# Editing a nanobody against a ribonuclease P protein

Target, the ribonuclease P protein component from Leptospirillum: MKAIPLSRSQIQSLIESPGIKFVCPSFVLLCRLSPEQRLSILVGKKLGKAVNRNRIRRRLRESFRQTDGFPSGEYALMGRSPSLTVPFETLLEQMGDACRTLNRMKA

Starting nanobody: EVQLVESGGGLVQAGGSLRLSCVASGITDDLDFMAWYRQPPGNERDWVATILLDDIFEADSVKGRFTVSRDNAKNTLYLQMNSLEPEDTATYYCWDLLEDIWGQGTLVTVSS

This is the structural model for those sequences.
């Protein structure tokens, strides 16, 4: 239920050789399928003060958690500026699109 | 719109050093999700190094020889390359991971 974060070496491996990259207005998702479920959420300082960055992290984490069907894998979610301001329903729709895209592309 | 322009490439002898620059233009205060890649002649593009927030990741082949840094006041990403070898010959690109944009590249040639 609670996702374990990526280790430093897992982040390096993912950015060096991502399996799948999904881009949408609110975030970028990198994913590599793995028996172990791991999720890290990365929010840059240009997106605002610490309070706003923490809000973005929580919104992204919750939309991922509410989306059924993500396969087991290593996930990195990188926030983009719209993730602070769009309605949560929009984040859920975009996360749902990411999930469907990932499931079509897994090999 | 963010644009990336690499510079600093050139011809250098083995054992030499070069410093590459990648100037980002557009509305950005920090270079939080940036990478260096290189493409040797006739080969696939290889990962060199990445900055993710406060962490720097480097390929094993360049550890100890290359150093990545940034100057947020100048919106510039740097790659300091020391102890250059002929196998380091490539076109070097910077990449903004979030905007999914690449620079035009700068050619580095290391002669023996």
């Amino acid at each position: 239920m609670k996702a374990i974060p990526l280790s430093r070496s897992q982040i390096q491996s993912l950015i060096e050789s991502p399996g799948i990259k999904f881009v949408c207005p609110s975030f970028v998702l990198l994913c590599r399928l793995s028996p172990e479920q791991r999720l890290s959420i990365l929010v840059g300082k240009k997106l605002g003060k610490a309070v706003n960055r923490n809000r973005i992290r929580r919104r992204l984490r919750e939309s991922f958690r509410q989306t059924d069907g993500f396969p087991s894998g290593e996930y990195a979610l990188m926030g983009r500026s719209p993730s602070l301001t769009v309605p949560f329903e929009t984040l859920l729709e975009q996360m749902g699109d990411a999930c469907r895209t990932l499931n079509r592309m897994k090999a | 719109e963010v644009q990336l322009v690499e510079s600093g490439g050139g011809l250098v002898q083995a054992g030499g050093s070069l410093r590459l620059s990648c100037v980002a233009s557009g509305i950005t205060d920090d270079l939080d999700f940036m990478a260096w890649y290189r493409q040797p002649p006739g080969n696939e593009r290889d990962w060199v190094a990445t900055i993710l927030l406060d962490d720097i990741f480097e390929a094993d082949s360049v550890k100890g020889r290359f150093t990545v840094s940034r100057d947020n006041a100048k919106n510039t990403l740097y790659l300091q390359m020391n102890s250059l070898e002929p196998e380091d010959t490539a076109t070097y690109y910077c990449w903004d991971l979030l905007e999914d944009i690449w620079g035009q590249g700068t050619l580095v040639t290391v002669s023996s």

The target site combines hydrophobic residues, including Ile15, Val28, Leu42 and Met78, with positively charged Arg8, Lys21, Lys45, Lys46 and Arg80. The binder meets it mainly through the loops CDR1, CDR2 and CDR3. Numbering is sequential along each chain.

All structures and outcomes here are computed predictions, untested by experiment.

## CDR2 and its neighboring loops

Q: What follows from changing binder isoleucine 56 to serine and aspartate 100 to glycine?

A: Predicted affinity falls. Ser56 keeps the backbone hydrogen bond to target Arg8, but Gly100 gives up CDR3's salt bridge to target Lys21. That loss is a plausible cause, though the edits are not separated.

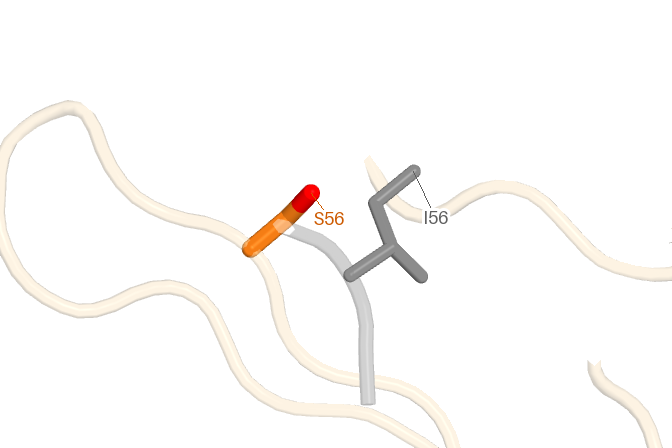
Isoleucine 56 to serine, with the old side chain gray and the new orange; target residues, blue in other close-ups, are too distant to appear. These views use one predicted model apiece and draw its polar contacts as dashes; only those that persist from model to model count as bonds in the text.

Q: How do binder leucine 52 to arginine and aspartate 54 to glutamate fare?

A: They are predicted to be very damaging. Leu52 originally rests against target Ile15 and Asp54 pairs with target Lys45; the candidate has no reliable placement. A charge beside hydrophobic Ile15 may be costly, but either edit could contribute.

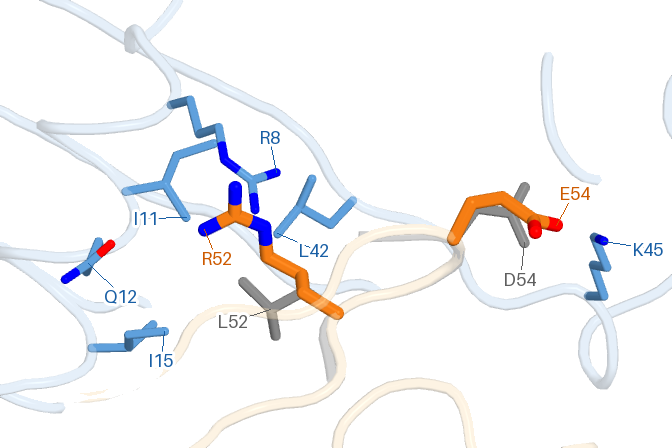
Leucine 52 to arginine and aspartate 54 to glutamate, overlaid on the earlier pose near target Ile15, Leu42 and Lys45.

Q: What about binder aspartate 30 to tryptophan with glutamate 58 to glutamine?

A: The pair is predicted to be tolerated, without gain. Asp30 only grazes target Lys45 and Lys46, and Trp30 finds no lasting partner. Binder position 58 brushes target Gln12 either way, so little seems to be at stake.

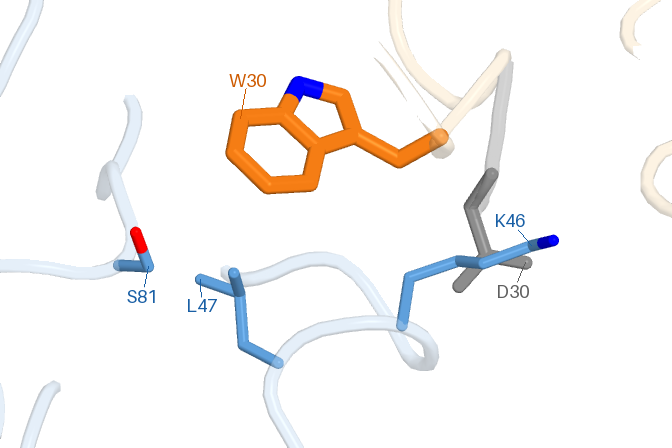
Aspartate 30 to tryptophan near target Lys46, Leu47 and Ser81, with the old binder overlaid on the new pose.

Q: What does binder aspartate 30 to asparagine do?

A: Predicted affinity holds about level. Neutral Asn30 still skims target Lys46, suggesting that this CDR1 charge contributes little in the starting design.

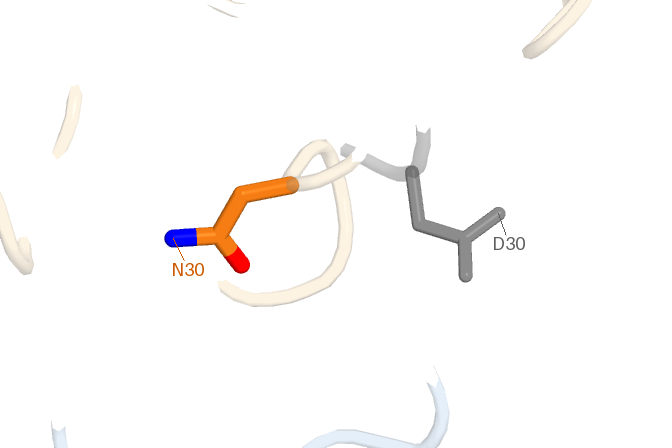
Aspartate 30 to asparagine, with the old binder overlaid on the new pose.

Q: And binder glutamate 58 to tyrosine?

A: It is expected to make little difference. Like glutamate, the ring makes only glancing contact with target Gln12, which fits a peripheral position.

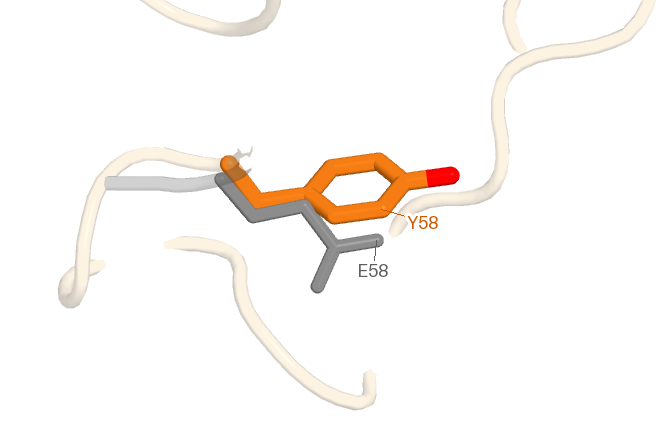
Glutamate 58 to tyrosine on the binder.

## CDR3 and the hydrophobic patch

Q: What comes of binder leucine 52 to proline with leucine 97 to alanine?

A: Predicted affinity falls sharply, and no dependable complex emerges. Leu52 had lain against target Ile15, while Leu97 scarcely reached target Lys21. Proline restricts the backbone and may distort CDR2, although its effect is not isolated.

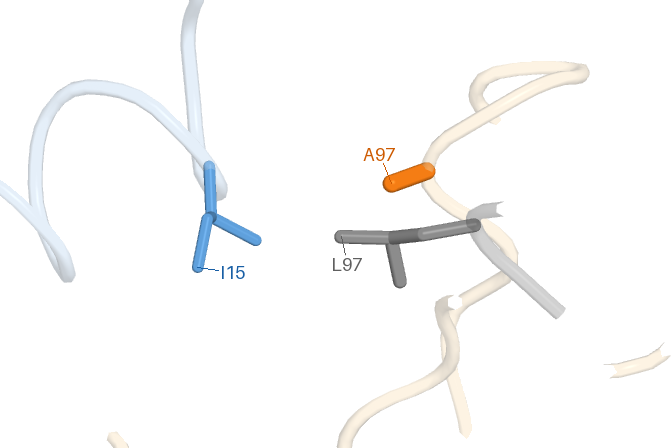
Leucine 97 to alanine, with target Ile15.

Q: How does binder leucine 98 to tyrosine fare?

A: It is expected to hurt. Leu98 sits against target Val28 and Met78, whereas Tyr98 meets target Gly79 and Arg80, hydrogen bonding to the Gly79 backbone. Binder Phe33 also loses target Gly44, and binder Phe57 loses target Ile15. The larger ring seems to unsettle the hydrophobic fit.

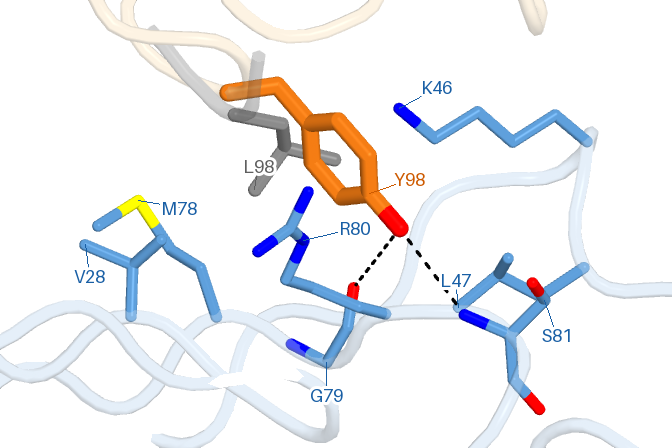
Leucine 98 to tyrosine among target Val28, Met78, Gly79 and Arg80.

Q: What about binder phenylalanine 33 to asparagine with leucine 98 to aspartate?

A: The pair is predicted to be severely damaging, leaving the binder's placement uncertain. Phe33 had covered target Leu42, Gly44 and Met78, and Leu98 target Val28 and Met78. Small polar replacements probably suit this greasy surface poorly.

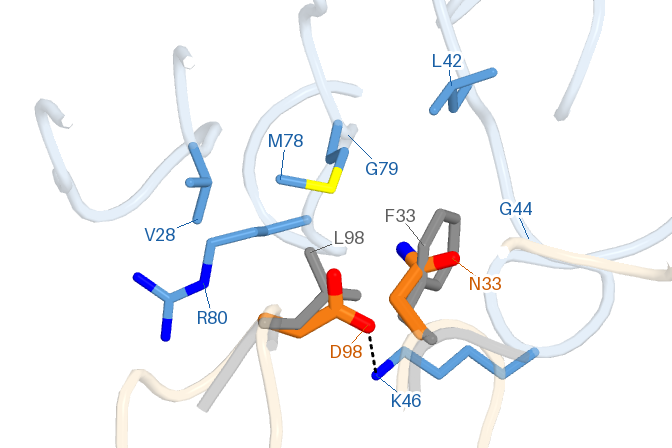
Phenylalanine 33 to asparagine and leucine 98 to aspartate near target Val28, Leu42 and Met78.

Q: What does binder glutamate 99 to aspartate do?

A: It is predicted to be tolerated, with little change. The shorter acid still forms the salt bridge to target Arg80. The starting nanobody remains the best design so far.

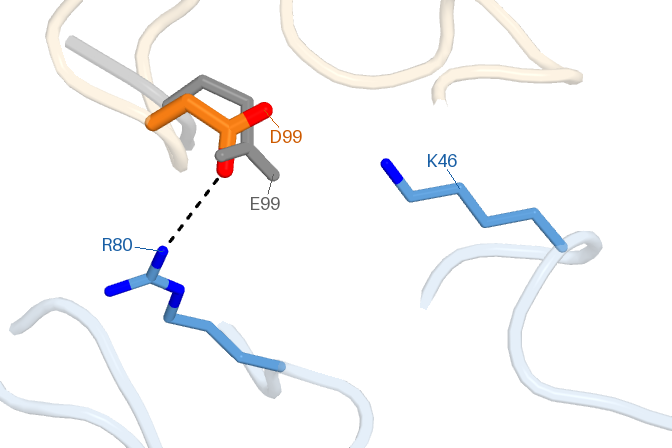
Glutamate 99 to aspartate near target Lys46 and Arg80.

## The helix around target Ile15 and the adjoining strands

Q: What follows from binder phenylalanine 57 to tyrosine?

A: Predicted affinity rises, and the edit is carried forward. Either CDR2 ring lies along target Arg8, Ile11, Gln12 and Ile15, while binder Asp55 loses its salt bridge to Arg8. These contacts do not explain the gain.

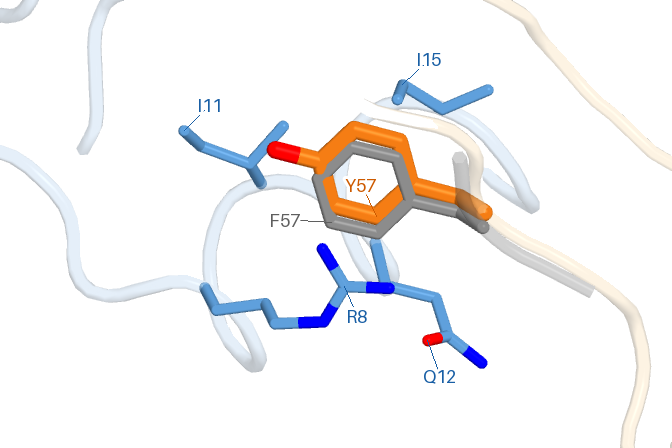
Phenylalanine 57 to tyrosine beside target Arg8, Ile11, Gln12 and Ile15.

Q: How do binder aspartate 29 to serine and phenylalanine 33 to methionine fare?

A: Together they are predicted to be advantageous, and both join the best design so far. Ser29 drops a faint contact with target Lys46. Met33 keeps target Met78 and trades Leu42 and Gly44 for Val28. Binder Asp30 and Asp32 gain salt bridges to target Lys46, though some contacts with target Gln12, Ile15 and Lys45 disappear. Flexible methionine may let CDR1 resettle, but neither edit is tested alone.

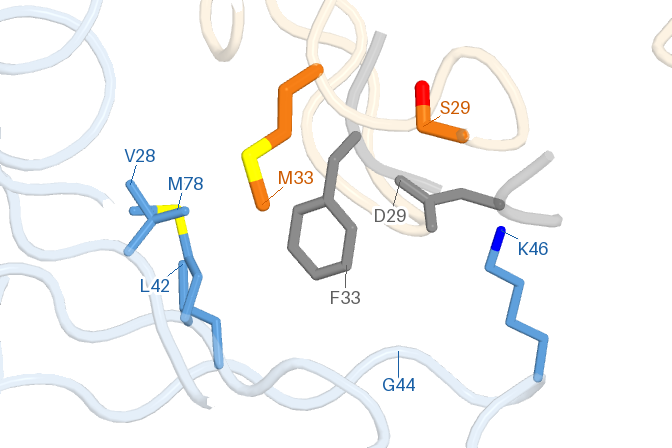
Aspartate 29 to serine and phenylalanine 33 to methionine near target Val28, Lys46 and Met78.

Q: And binder leucine 52 to methionine?

A: Predicted affinity falls steeply. Leu52 now leans on target Met78, and Met52 reaches target Ile15 and Leu42 as well, so the contacts do not account for the drop. Leucine's particular shape may matter.

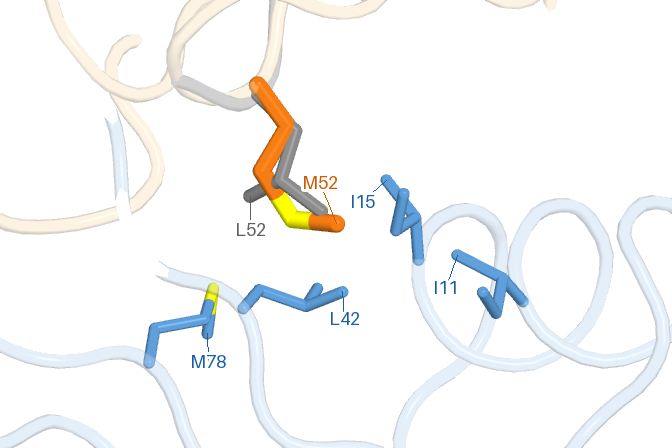
Leucine 52 to methionine among target Ile11, Ile15, Leu42 and Met78.

Q: What comes of binder leucine 52 to isoleucine with aspartate 54 to asparagine?

A: They are expected to hurt badly. Ile52 exchanges target Met78 for Ile15 and Leu42. Asn54 loses aspartate's contact with target Gly44 and Lys45, including a hydrogen bond to the Lys45 backbone. CDR1's salt bridges to target Lys46 also vanish, suggesting that conservative edits can disturb a neighboring loop.

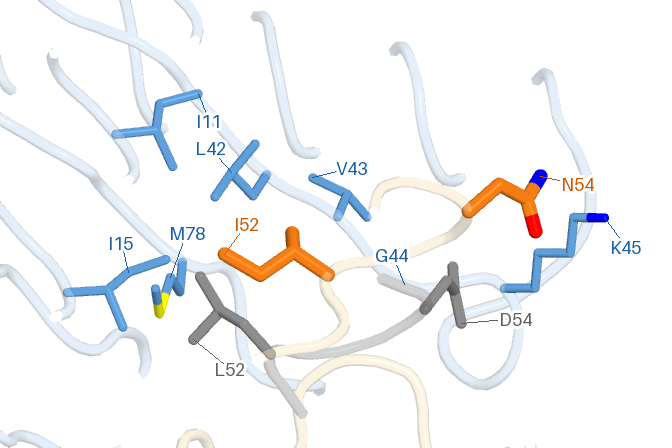
Leucine 52 to isoleucine and aspartate 54 to asparagine near target Ile15, Leu42, Lys45 and Met78.

Q: What about binder threonine 50 to glutamate with leucine 52 to aspartate?

A: This candidate is predicted to be highly damaging and cannot be positioned reliably. Thr50 had contacted target Ile15, and Leu52 target Met78. Burying acids there would probably strip away their water without offering an opposite charge.

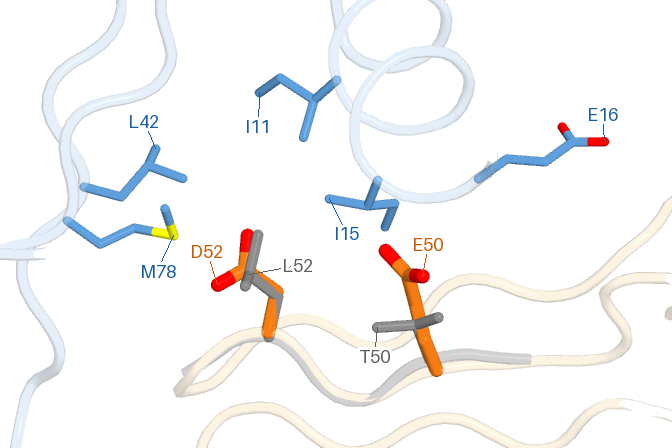
Threonine 50 to glutamate and leucine 52 to aspartate, overlaid on the earlier pose near target Ile15, Glu16 and Met78.

## Around target Lys21, Lys46 and Arg80

Q: How do binder leucine 98 to isoleucine and aspartate 100 to serine fare?

A: They are expected to help, and both are kept. Leu98, by now resting on target Val23, gives way to an isoleucine lightly touching target Lys21, Val23, Val28 and Arg80. Ser100 hydrogen bonds to target Lys21, which Asp100 had come to merely graze. That bond may contribute, though the credit belongs to the pair.

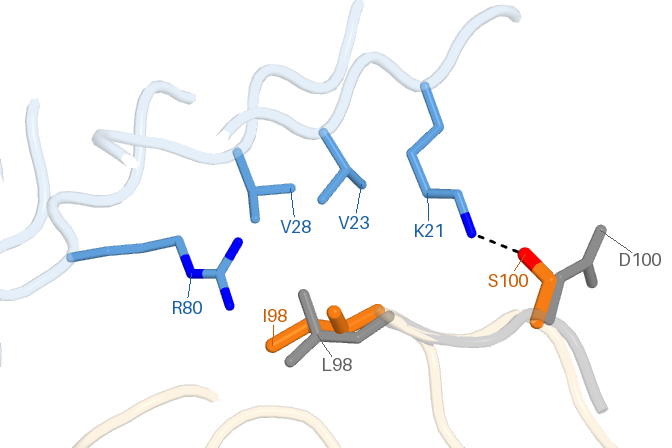
Leucine 98 to isoleucine and aspartate 100 to serine near target Lys21, Val23, Val28 and Arg80.

Q: What does binder serine 29 to alanine do?

A: It is predicted to be damaging. Ser29 has no stable partner and Ala29 only brushes target Lys46, but binder Asp30 loses its salt bridge to that lysine and binder Asp32 its packing against it. A polar residue here may help arrange CDR1.

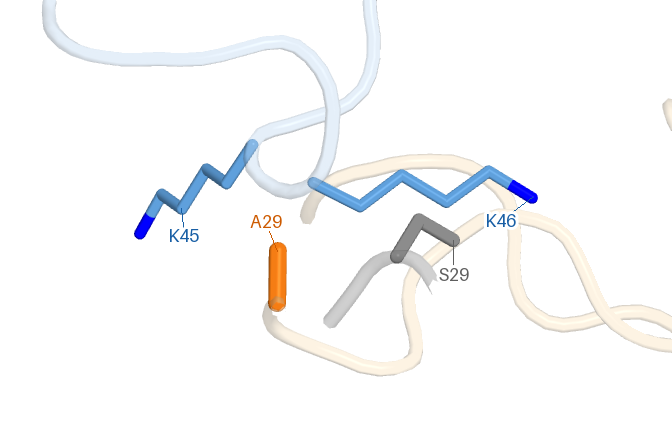
Serine 29 to alanine near target Lys45 and Lys46, with the old binder overlaid on the new pose.

Q: And binder serine 29 to aspartate?

A: Predicted affinity rises, so the starting residue returns. Unlike serine, Asp29 makes a salt bridge to target Arg80 and a backbone hydrogen bond to target Lys46. The acid appears to suit this basic surface, which suggests that Met33 drove the earlier paired gain.

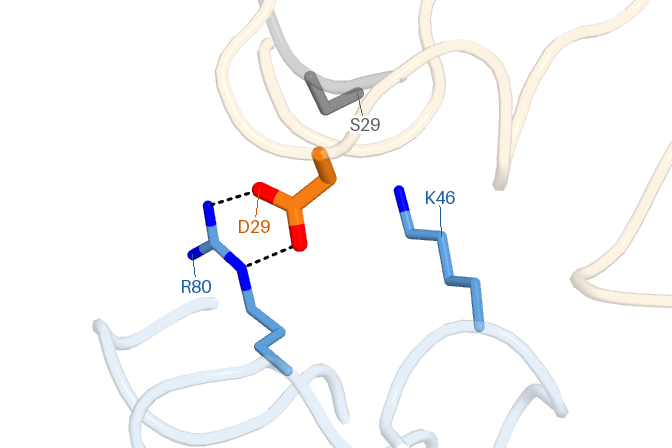
Serine 29 to aspartate beside target Lys46 and Arg80.

## The whole interface

The best design overall: EVQLVESGGGLVQAGGSLRLSCVASGITDDLDMMAWYRQPPGNERDWVATILLDDIYEADSVKGRFTVSRDNAKNTLYLQMNSLEPEDTATYYCWDLIESIWGQGTLVTVSS

It carries phenylalanine 33 to methionine, phenylalanine 57 to tyrosine, leucine 98 to isoleucine and aspartate 100 to serine. Its interface is modelled with confidence, and its predicted affinity is far above the starting nanobody's.

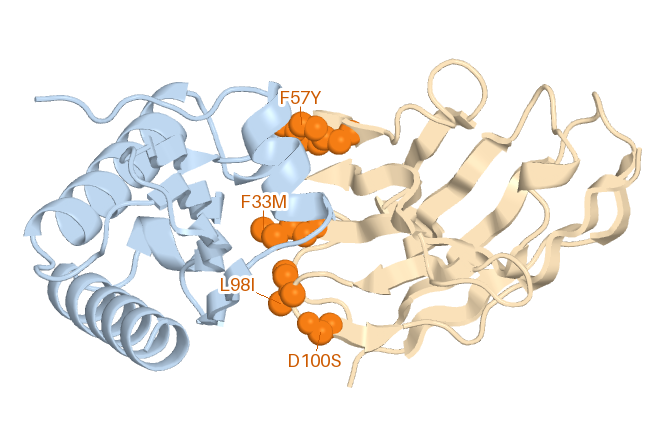
The final complex, with the target pale blue, the binder pale orange and side chains that differ from the start as orange spheres.

The predictions favor a hydrophobic center, with binder Met33, Leu52 and Leu53 covering the patch around target Met78, and binder Trp47, Thr50 and Tyr57 lining the helix around target Ile15. At the rim they favor acids and hydrogen-bonding groups: binder Asp29, Asp30, Asp32 and Asp54 toward target Lys45, Lys46 and Arg80, and binder Ser100, alongside Ile98, toward target Lys21.

They leave some freedom at binder position 58, but disfavor tyrosine at 98, alanine at 29 and charges facing the hydrophobic patch. Above all, they favor keeping Leu52: every candidate replacing it fares far worse, though only methionine is tested alone.